# Fitting a nanobody to a helical face of a UPF0147 protein

This site mixes aliphatic side chains with amides, lysines and glutamates on a largely helical surface. A binder has to cover the nonpolar parts while leaving the polar groups access to water or to new hydrogen-bond partners. The target is a UPF0147 family protein from a Candidatus Woesearchaeota archaeon, and the binder is a nanobody.

Target sequence: MIAKLQENINEILKALASLKEDESVPKNIRAKIEEIIVILNEDSDISGKVGKSLHTLDEVSEDLNIQPFIRTQIWNITSMLEKLNH

Starting nanobody: DVQLVESGGGLVQPGGSLRLSCAASGRSISNYVMGWFRQAPGKEREFVVAILLTVIKSDAVSLEGRFTISRDNAKNTVYLQINSLRPEDTAVYYCASSENVNIQEAKSPDYYDYWGQGTLVTVSS

Structure prediction before any mutation:
Amino acid sequence: MIAKLQENINEILKALASLKEDESVPKNIRAKIEEIIVILNEDSDISGKVGKSLHTLDEVSEDLNIQPFIRTQIWNITSMLEKLNH
Amino acid sequence: DVQLVESGGGLVQPGGSLRLSCAASGRSISNYVMGWFRQAPGKEREFVVAILLTVIKSDAVSLEGRFTISRDNAKNTVYLQINSLRPEDTAVYYCASSENVNIQEAKSPDYYDYWGQGTLVTVSS
């Protein structure tokens, strides 16, 4: 159970790290990606971290000018986060 | 290819301070977990502190807040400031870096993919 939760968080973090390192991602979007990486790495309750991360992702997903690939990755990350909340 | 080179070790008196450096090449340290470990003679490698972005993970109970990690992204270098040195702090200090970005796993040596050669800190009694 804890090992599966940690594995799921690791998958989310890997996806976020890939977007952060992508030079085609606008600087302000990369900053929000960093914010989520920070949130998920804090030593705090998982429900609070997931909620904050989902809120920040909603802000990113409202940008109509981001590339389709980036938008798809944001959707995938959002889905993975929502599954952690049940 | 990632390389890590520690420096700054030496002989110090109890109560003194040292700043260790870890110069990295082959990757930007600001994007990955960077950690400090130490190994005293005859003992296993022990986690000291790690950093990822603005998040720091330390073994605060055993280290009593005497160990502070920082970094200089322009120099691609991570630092370990050791204050109020005690003879028990005598060890080889190692810098390490992980391919991953989950600092909550950073206490395990197995989490790290790259290691420096170590720098010796000796605290005389």

All structures and effects on binding come from a computer model, and none is measured. Numbering is sequential along each chain and follows no antibody scheme. Each round makes replacements in the best nanobody so far, called the reference, and is judged against it.

## The CDR2 and CDR3 contacts

Round 1 combines S30T in CDR1 with V55A in CDR2. Binder Ser30 only grazes target Lys20, while Val55 rests against target Val38. The modelled interface deteriorates sharply, and the variant has no reliable placement. Alanine may be too short to cover the target valine, but a contribution from S30T cannot be excluded.

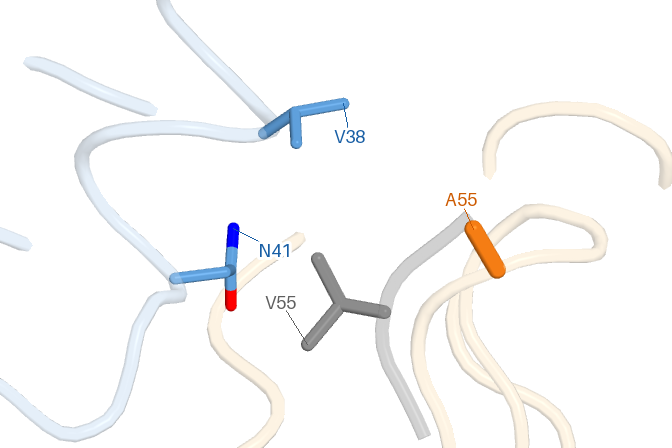
V55A beside target Val38 and Asn41, with the old side chain gray, the new one orange and target residues blue. These views use one predicted model apiece and draw its polar contacts as dashes; the text counts only contacts that most of the models share.

Round 2 makes L52V and N102K. Binder Leu52 lies against target Asn41, and Asn102, in CDR3, hydrogen-bonds to target Gln6 and Asn10 while touching Leu13. The pair is predicted to be damaging. The pose is uncertain, so neither the shorter side chain at 52 nor the exchange of an amide for a charge can be singled out.

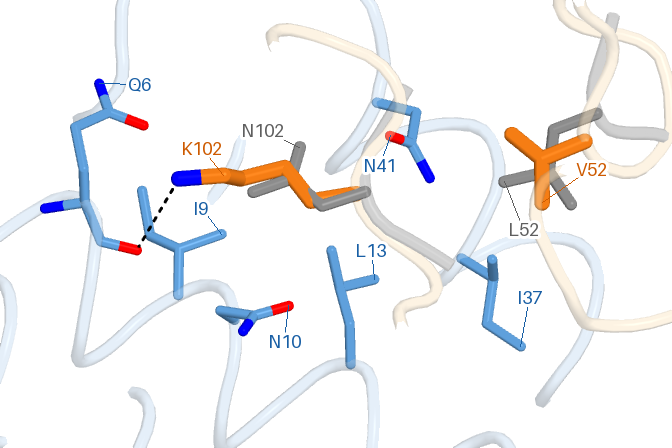
N102K and L52V with target Gln6, Asn10, Leu13, Ile37 and Asn41.

Round 3 changes two CDR2 neighbours, L53I and T54A. Binder Leu53 meets target Glu34, Ile37 and Val38, whereas Thr54 hardly reaches that valine. The predicted damage is severe, and no dependable complex emerges. Isoleucine branches closer to the backbone than leucine and may fit this patch poorly, although losing the threonine could also matter.

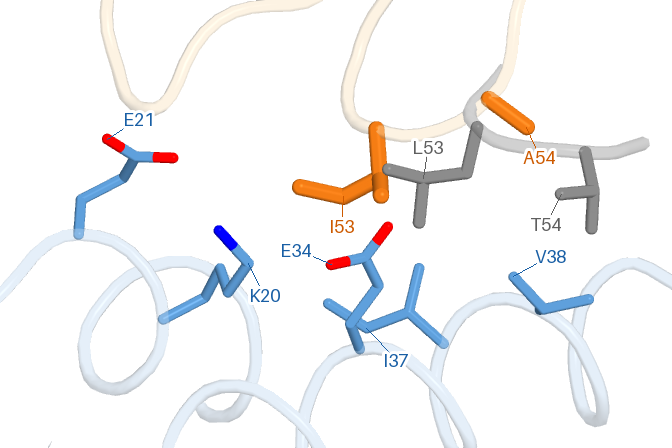
L53I and T54A near target Glu34, Ile37 and Val38.

Round 4 introduces N100G and I103D in CDR3. Binder Asn100 brushes target Lys14, and Ile103 both contacts target Asn41 and hydrogen-bonds to it through the backbone. The modelled interface deteriorates greatly, leaving the binder's position unresolved. Glycine may loosen the loop, and aspartate would be costly to strip of water at a packed position.

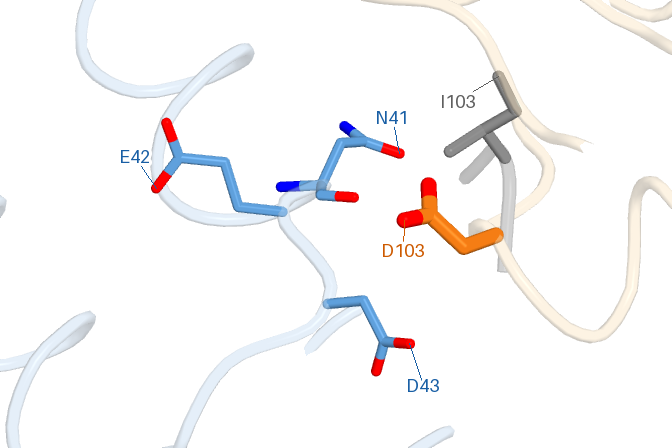
I103D laid onto the reference pose, with target Asn41, Glu42 and Asp43.

Round 5 tests N102R alone, replacing the amide that bonds to target Gln6 and Asn10. This is predicted to be damaging. Arginine lies against target Asn10 and Leu13 but makes neither hydrogen bond, and binder Gln104 loses its bond to the backbone of target Asn41. The new positive charge also sits near target Lys14, so repulsion probably adds to the cost.

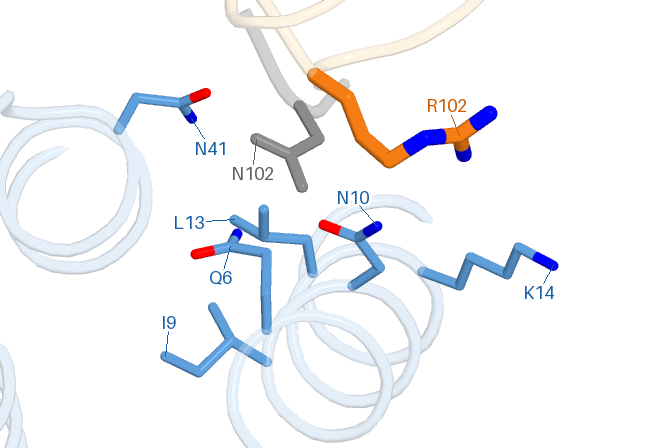
N102R among target Gln6, Asn10, Leu13 and Lys14.

Round 6 applies L52I to the binder leucine that touches target Asn41. The replacement is predicted to be tolerated, with essentially no change, and the starting design remains the reference. Isoleucine keeps the same contact, which suggests that either branching pattern serves here.

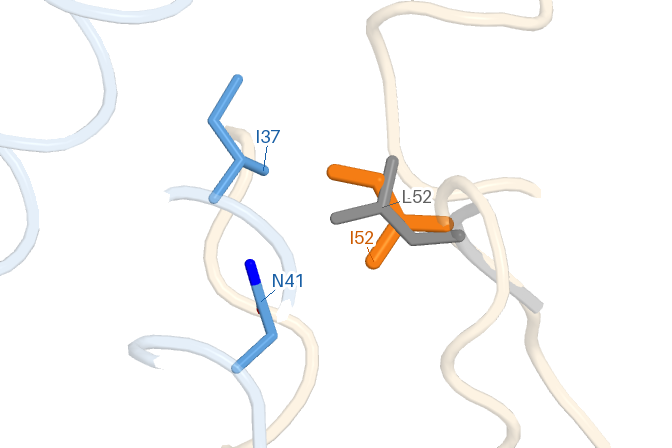
L52I next to target Ile37 and Asn41.

Round 7 pairs L52F with N102Y. Binder Leu52 contacts target Asn41, and Asn102 engages target Gln6, Asn10 and Leu13. The modelled interface improves, and this variant becomes the reference. Phe52 reaches target Ile37 as well as Asn41. Tyr102 covers target Ile9, Leu13 and Asn41 and hydrogen-bonds to Lys49, while binder Tyr32 loses its bond to target Glu21. Broader nonpolar contact plausibly outweighs the lost bonds, though the share of each ring is unknown.

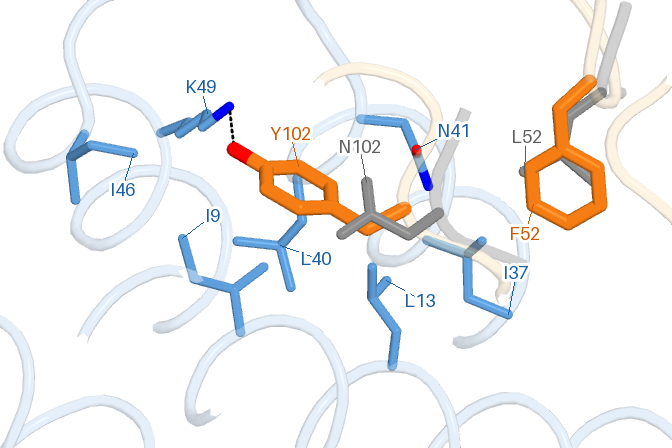
N102Y and L52F with target Ile9, Leu13, Ile37, Asn41 and Lys49.

## The polar rim and the aliphatic patches

Round 8 brings in N31K and Q104R. In the new reference, binder Asn31 skims target Lys20 and Glu21, while Gln104 bonds to the backbone of target Asn41 and touches Asp43. The combination is predicted to be strongly damaging. Lys31 finds no steady partner, and Arg104 forms a salt bridge with target Asp43 but approaches Lys49.

Elsewhere, binder Val101 shifts its backbone bond from target Asn41 to Asn10. CDR2 gains a bond to target Glu34 while losing some packing against Val38 and Asn41. Both added charges may be unwelcome near target lysines, and the salt bridge evidently does not compensate.

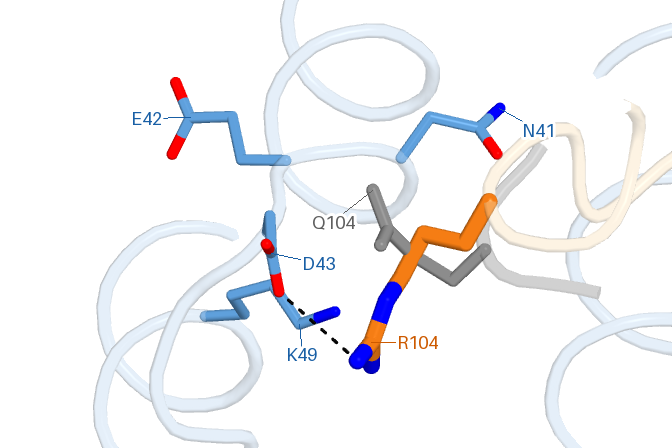
Q104R with target Asn41, Glu42, Asp43 and Lys49.

Round 9 makes L53F and Y102P. Binder Leu53 sits on target Ile37 and Val38, and Tyr102 spans target Ile9, Leu13 and Asn41, with a bond to Lys49. A large deterioration of the modelled interface follows, with no trustworthy pose. Proline cannot match the reach of tyrosine, and phenylalanine may crowd the CDR2 patch.

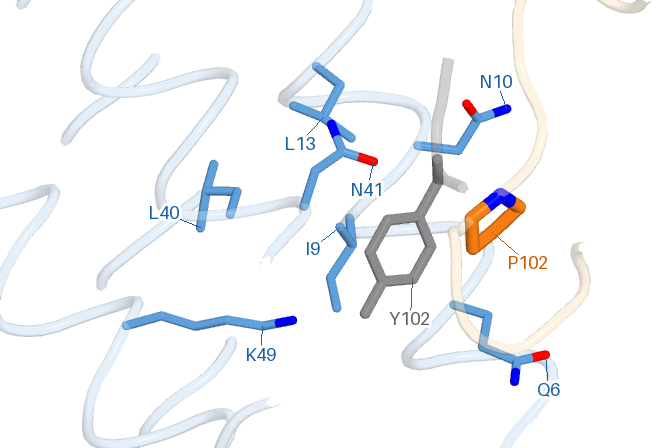
Y102P superimposed on the reference pose, near target Ile9, Leu13, Asn41 and Lys49.

Round 10 tests V101P. The binder valine touches target Leu13 and Lys14, and its backbone bonds to target Asn41. The replacement is predicted to be advantageous and is carried forward. Proline preserves these contacts, although Phe52 leaves target Asn41 and Tyr102 loses its bond to target Lys49. The contacts do not explain the gain. Proline restricts backbone rotation, so it may hold CDR3 in a suitable shape.

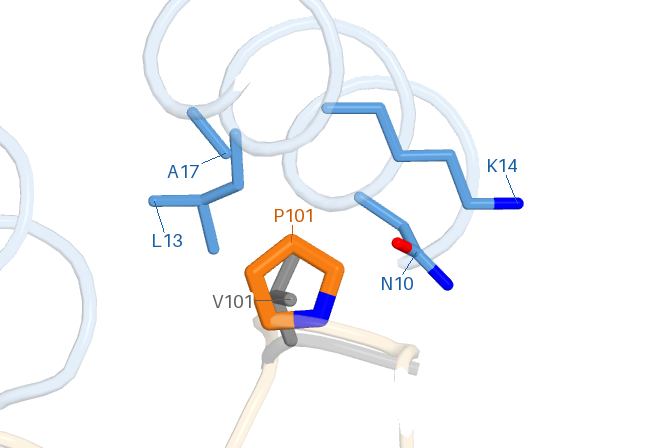
V101P against target Asn10, Leu13, Lys14 and Ala17.

Round 11 combines L53G and N100Y. Binder Leu53 now contacts target Glu34, Ile37 and Val38, and Asn100 hydrogen-bonds to target Asn10. The modelled interface deteriorates severely. Gly53 makes only glancing contact, and Tyr100 touches target Asn10 without the bond. Binder Thr54 gains bonds to target Glu34, but Asn31 loses its bond to target Lys20, which now has binder Arg71 nearby. Removing the leucine probably unseats CDR2, with a possible further cost from N100Y.

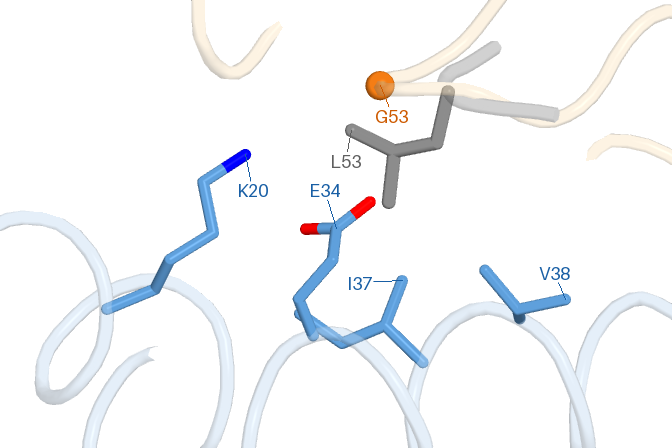
L53G with target Lys20, Glu34, Ile37 and Val38.

Round 12 introduces Y102L and D110S. Binder Tyr102 lies across target Gln6, Ile9 and Leu13, while Asp110 has no persistent target contact. Together they are predicted to be very damaging. Leu102 touches target Asn10 and Leu13 but misses Gln6 and Ile9. Binder Asn100 loses its bond to target Asn10, and Gln104 leaves target Asp43. Leucine may be a poor substitute for the flat ring, though D110S could act through loop shape.

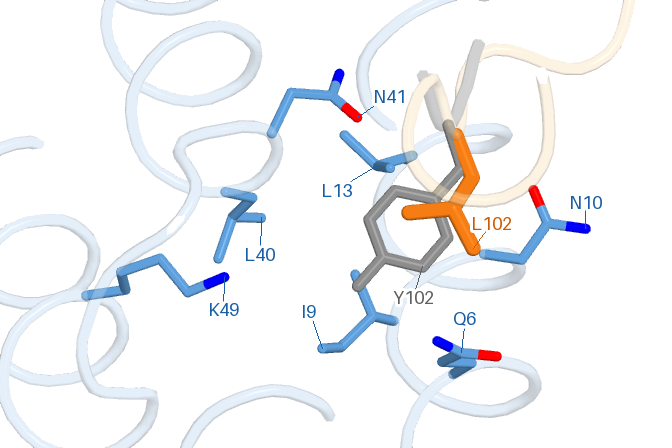
Y102L among target Gln6, Ile9, Asn10 and Leu13.

Round 13 makes F52I and E105G. Binder Phe52 rests on target Ile37, and Glu105 hydrogen-bonds to target Asn10. The modelled interface improves, so both replacements enter the reference. Ile52 contacts target Asn41, Gly105 has no steady partner, and binder Asn31 gains a bond to target Glu21. Binder Gln104 lets go of target Asn41 and Asp43. The loops may settle better with less bulk, but neither replacement can be credited alone.

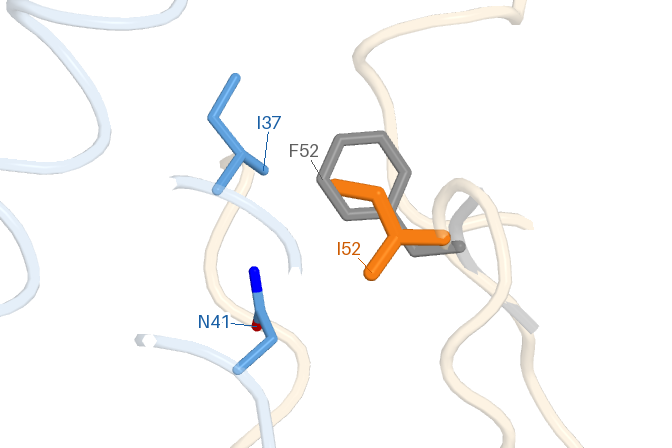
F52I beside target Ile37 and Asn41.

## The hydrogen bonds of CDR1 and CDR3

Round 14 pairs N31G with N100Q. Binder Asn31 bonds to target Lys20 and Glu21, and Asn100 to target Asn10. Heavy damage is predicted. Gly31 scarcely reaches target Lys20, and Gln100 only brushes target Lys14. Binder Tyr102 moves from target Gln6 and Ile9 toward Lys14, while Gln104 picks up target Gln6. The short amides may help keep the loops aligned, although their effects are not separated here.

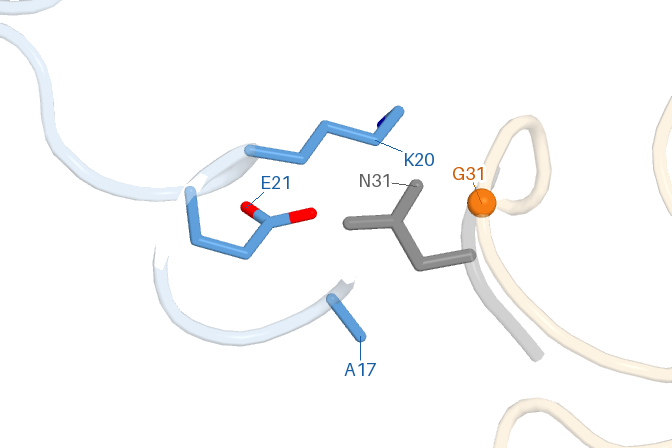
N31G near target Ala17, Lys20 and Glu21.

Round 15 applies N31M and I103P, replacing the binder amide that bonds to target Lys20 and Glu21 and the isoleucine that holds target Asn41. The modelled interface deteriorates steeply, and no convincing pose remains. Methionine cannot reproduce the amide's hydrogen bonds, and proline has no backbone NH to donate. Either change could account for the result.

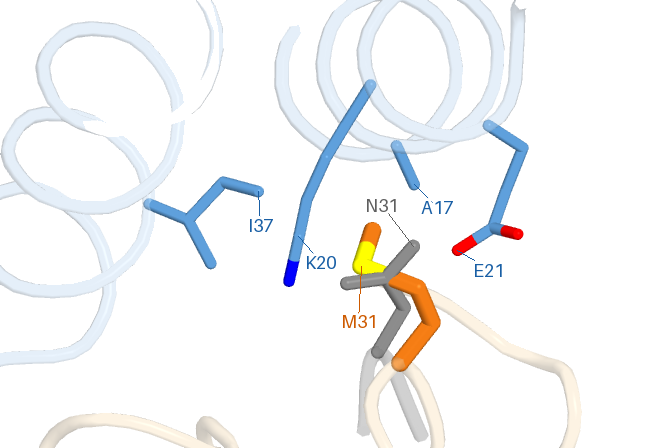
N31M placed on the reference pose, with target Ala17, Lys20, Glu21 and Ile37.

Round 16 tests I103Q alone, at the binder position that packs against target Asn41 and bonds to it through the backbone. It is predicted to be highly damaging, and the variant cannot be placed with confidence. Glutamine could in principle keep the backbone bond, so the branched, nonpolar side chain itself appears important. This fits the earlier pairs containing aspartate or proline here.

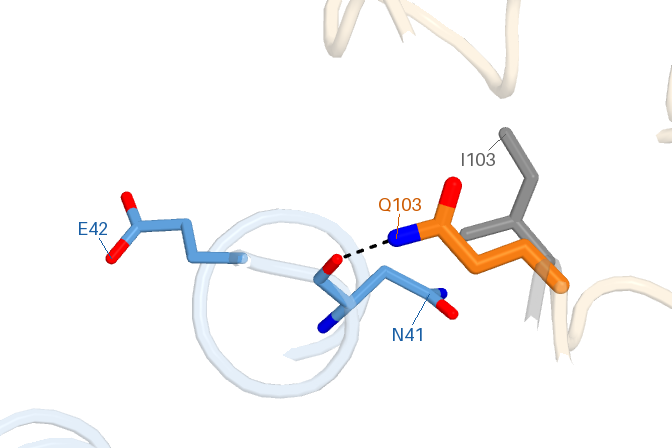
I103Q beside target Asn41 and Glu42.

Round 17 makes N100A and Y102A. Binder Asn100 bonds to target Asn10, while Tyr102 covers target Gln6, Ile9, Asn10 and Leu13 and bonds to that glutamine. The modelled interface deteriorates. Ala100 has no steady contact and Ala102 only faint ones, though binder Gln104 gains contact with target Gln6. Lost packing and bonds are the likely cause. The decline is milder than in round 12, but the reference and accompanying replacement differ, so alanine and leucine cannot be compared directly.

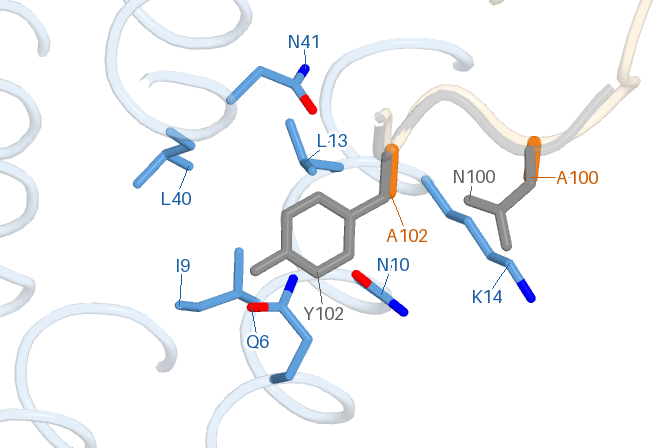
Y102A and N100A with target Gln6, Ile9, Asn10, Leu13 and Lys14.

## The whole interface

The best design is the reference from round 13, which carries L52I, V101P, N102Y and E105G relative to the start. Its modelled interface is greatly improved over the starting one, and its pose is predicted with confidence.

Final nanobody: DVQLVESGGGLVQPGGSLRLSCAASGRSISNYVMGWFRQAPGKEREFVVAIILTVIKSDAVSLEGRFTISRDNAKNTVYLQINSLRPEDTAVYYCASSENPYIQGAKSPDYYDYWGQGTLVTVSS

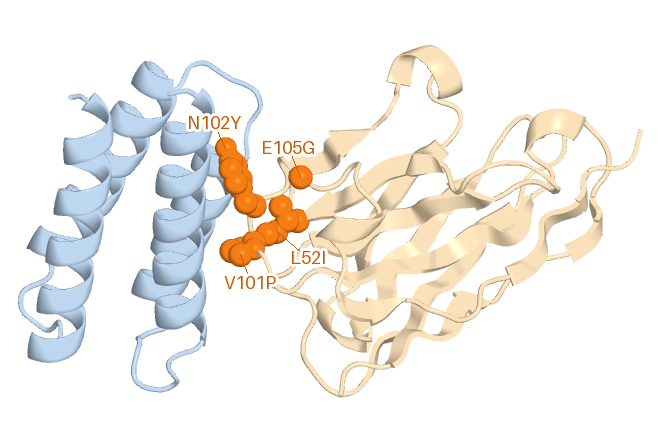
The final complex, with the target pale blue, the binder pale orange and side chains that differ from the start as orange spheres.

The predictions favor a CDR3 with proline at 101 over target Leu13, Lys14 and Ala17, tyrosine at 102 across target Gln6, Ile9, Asn10 and Leu13, and isoleucine at 103 against target Asn41. The binder backbone at 101 and 103 should stay available to bond with that asparagine. Single replacements support Pro101 and Ile103, whereas the gains involving Tyr102 and Gly105 come from pairs.

In CDR2, the favored side chains are aliphatic: leucine at 53 on target Glu34, Ile37 and Val38, valine at 55 on target Val38, and isoleucine at the more permissive position 52. Short, neutral amides suit the polar contacts, with binder Asn31 bonding to target Lys20 and Glu21, and binder Asn100 to target Asn10.

The predictions argue against positive charge near the target's lysines and against polar side chains at 103. On the less direct evidence of paired replacements, they also disfavor trimming the side chains at 53, 55 and 102 or giving up the asparagines at 31 and 100.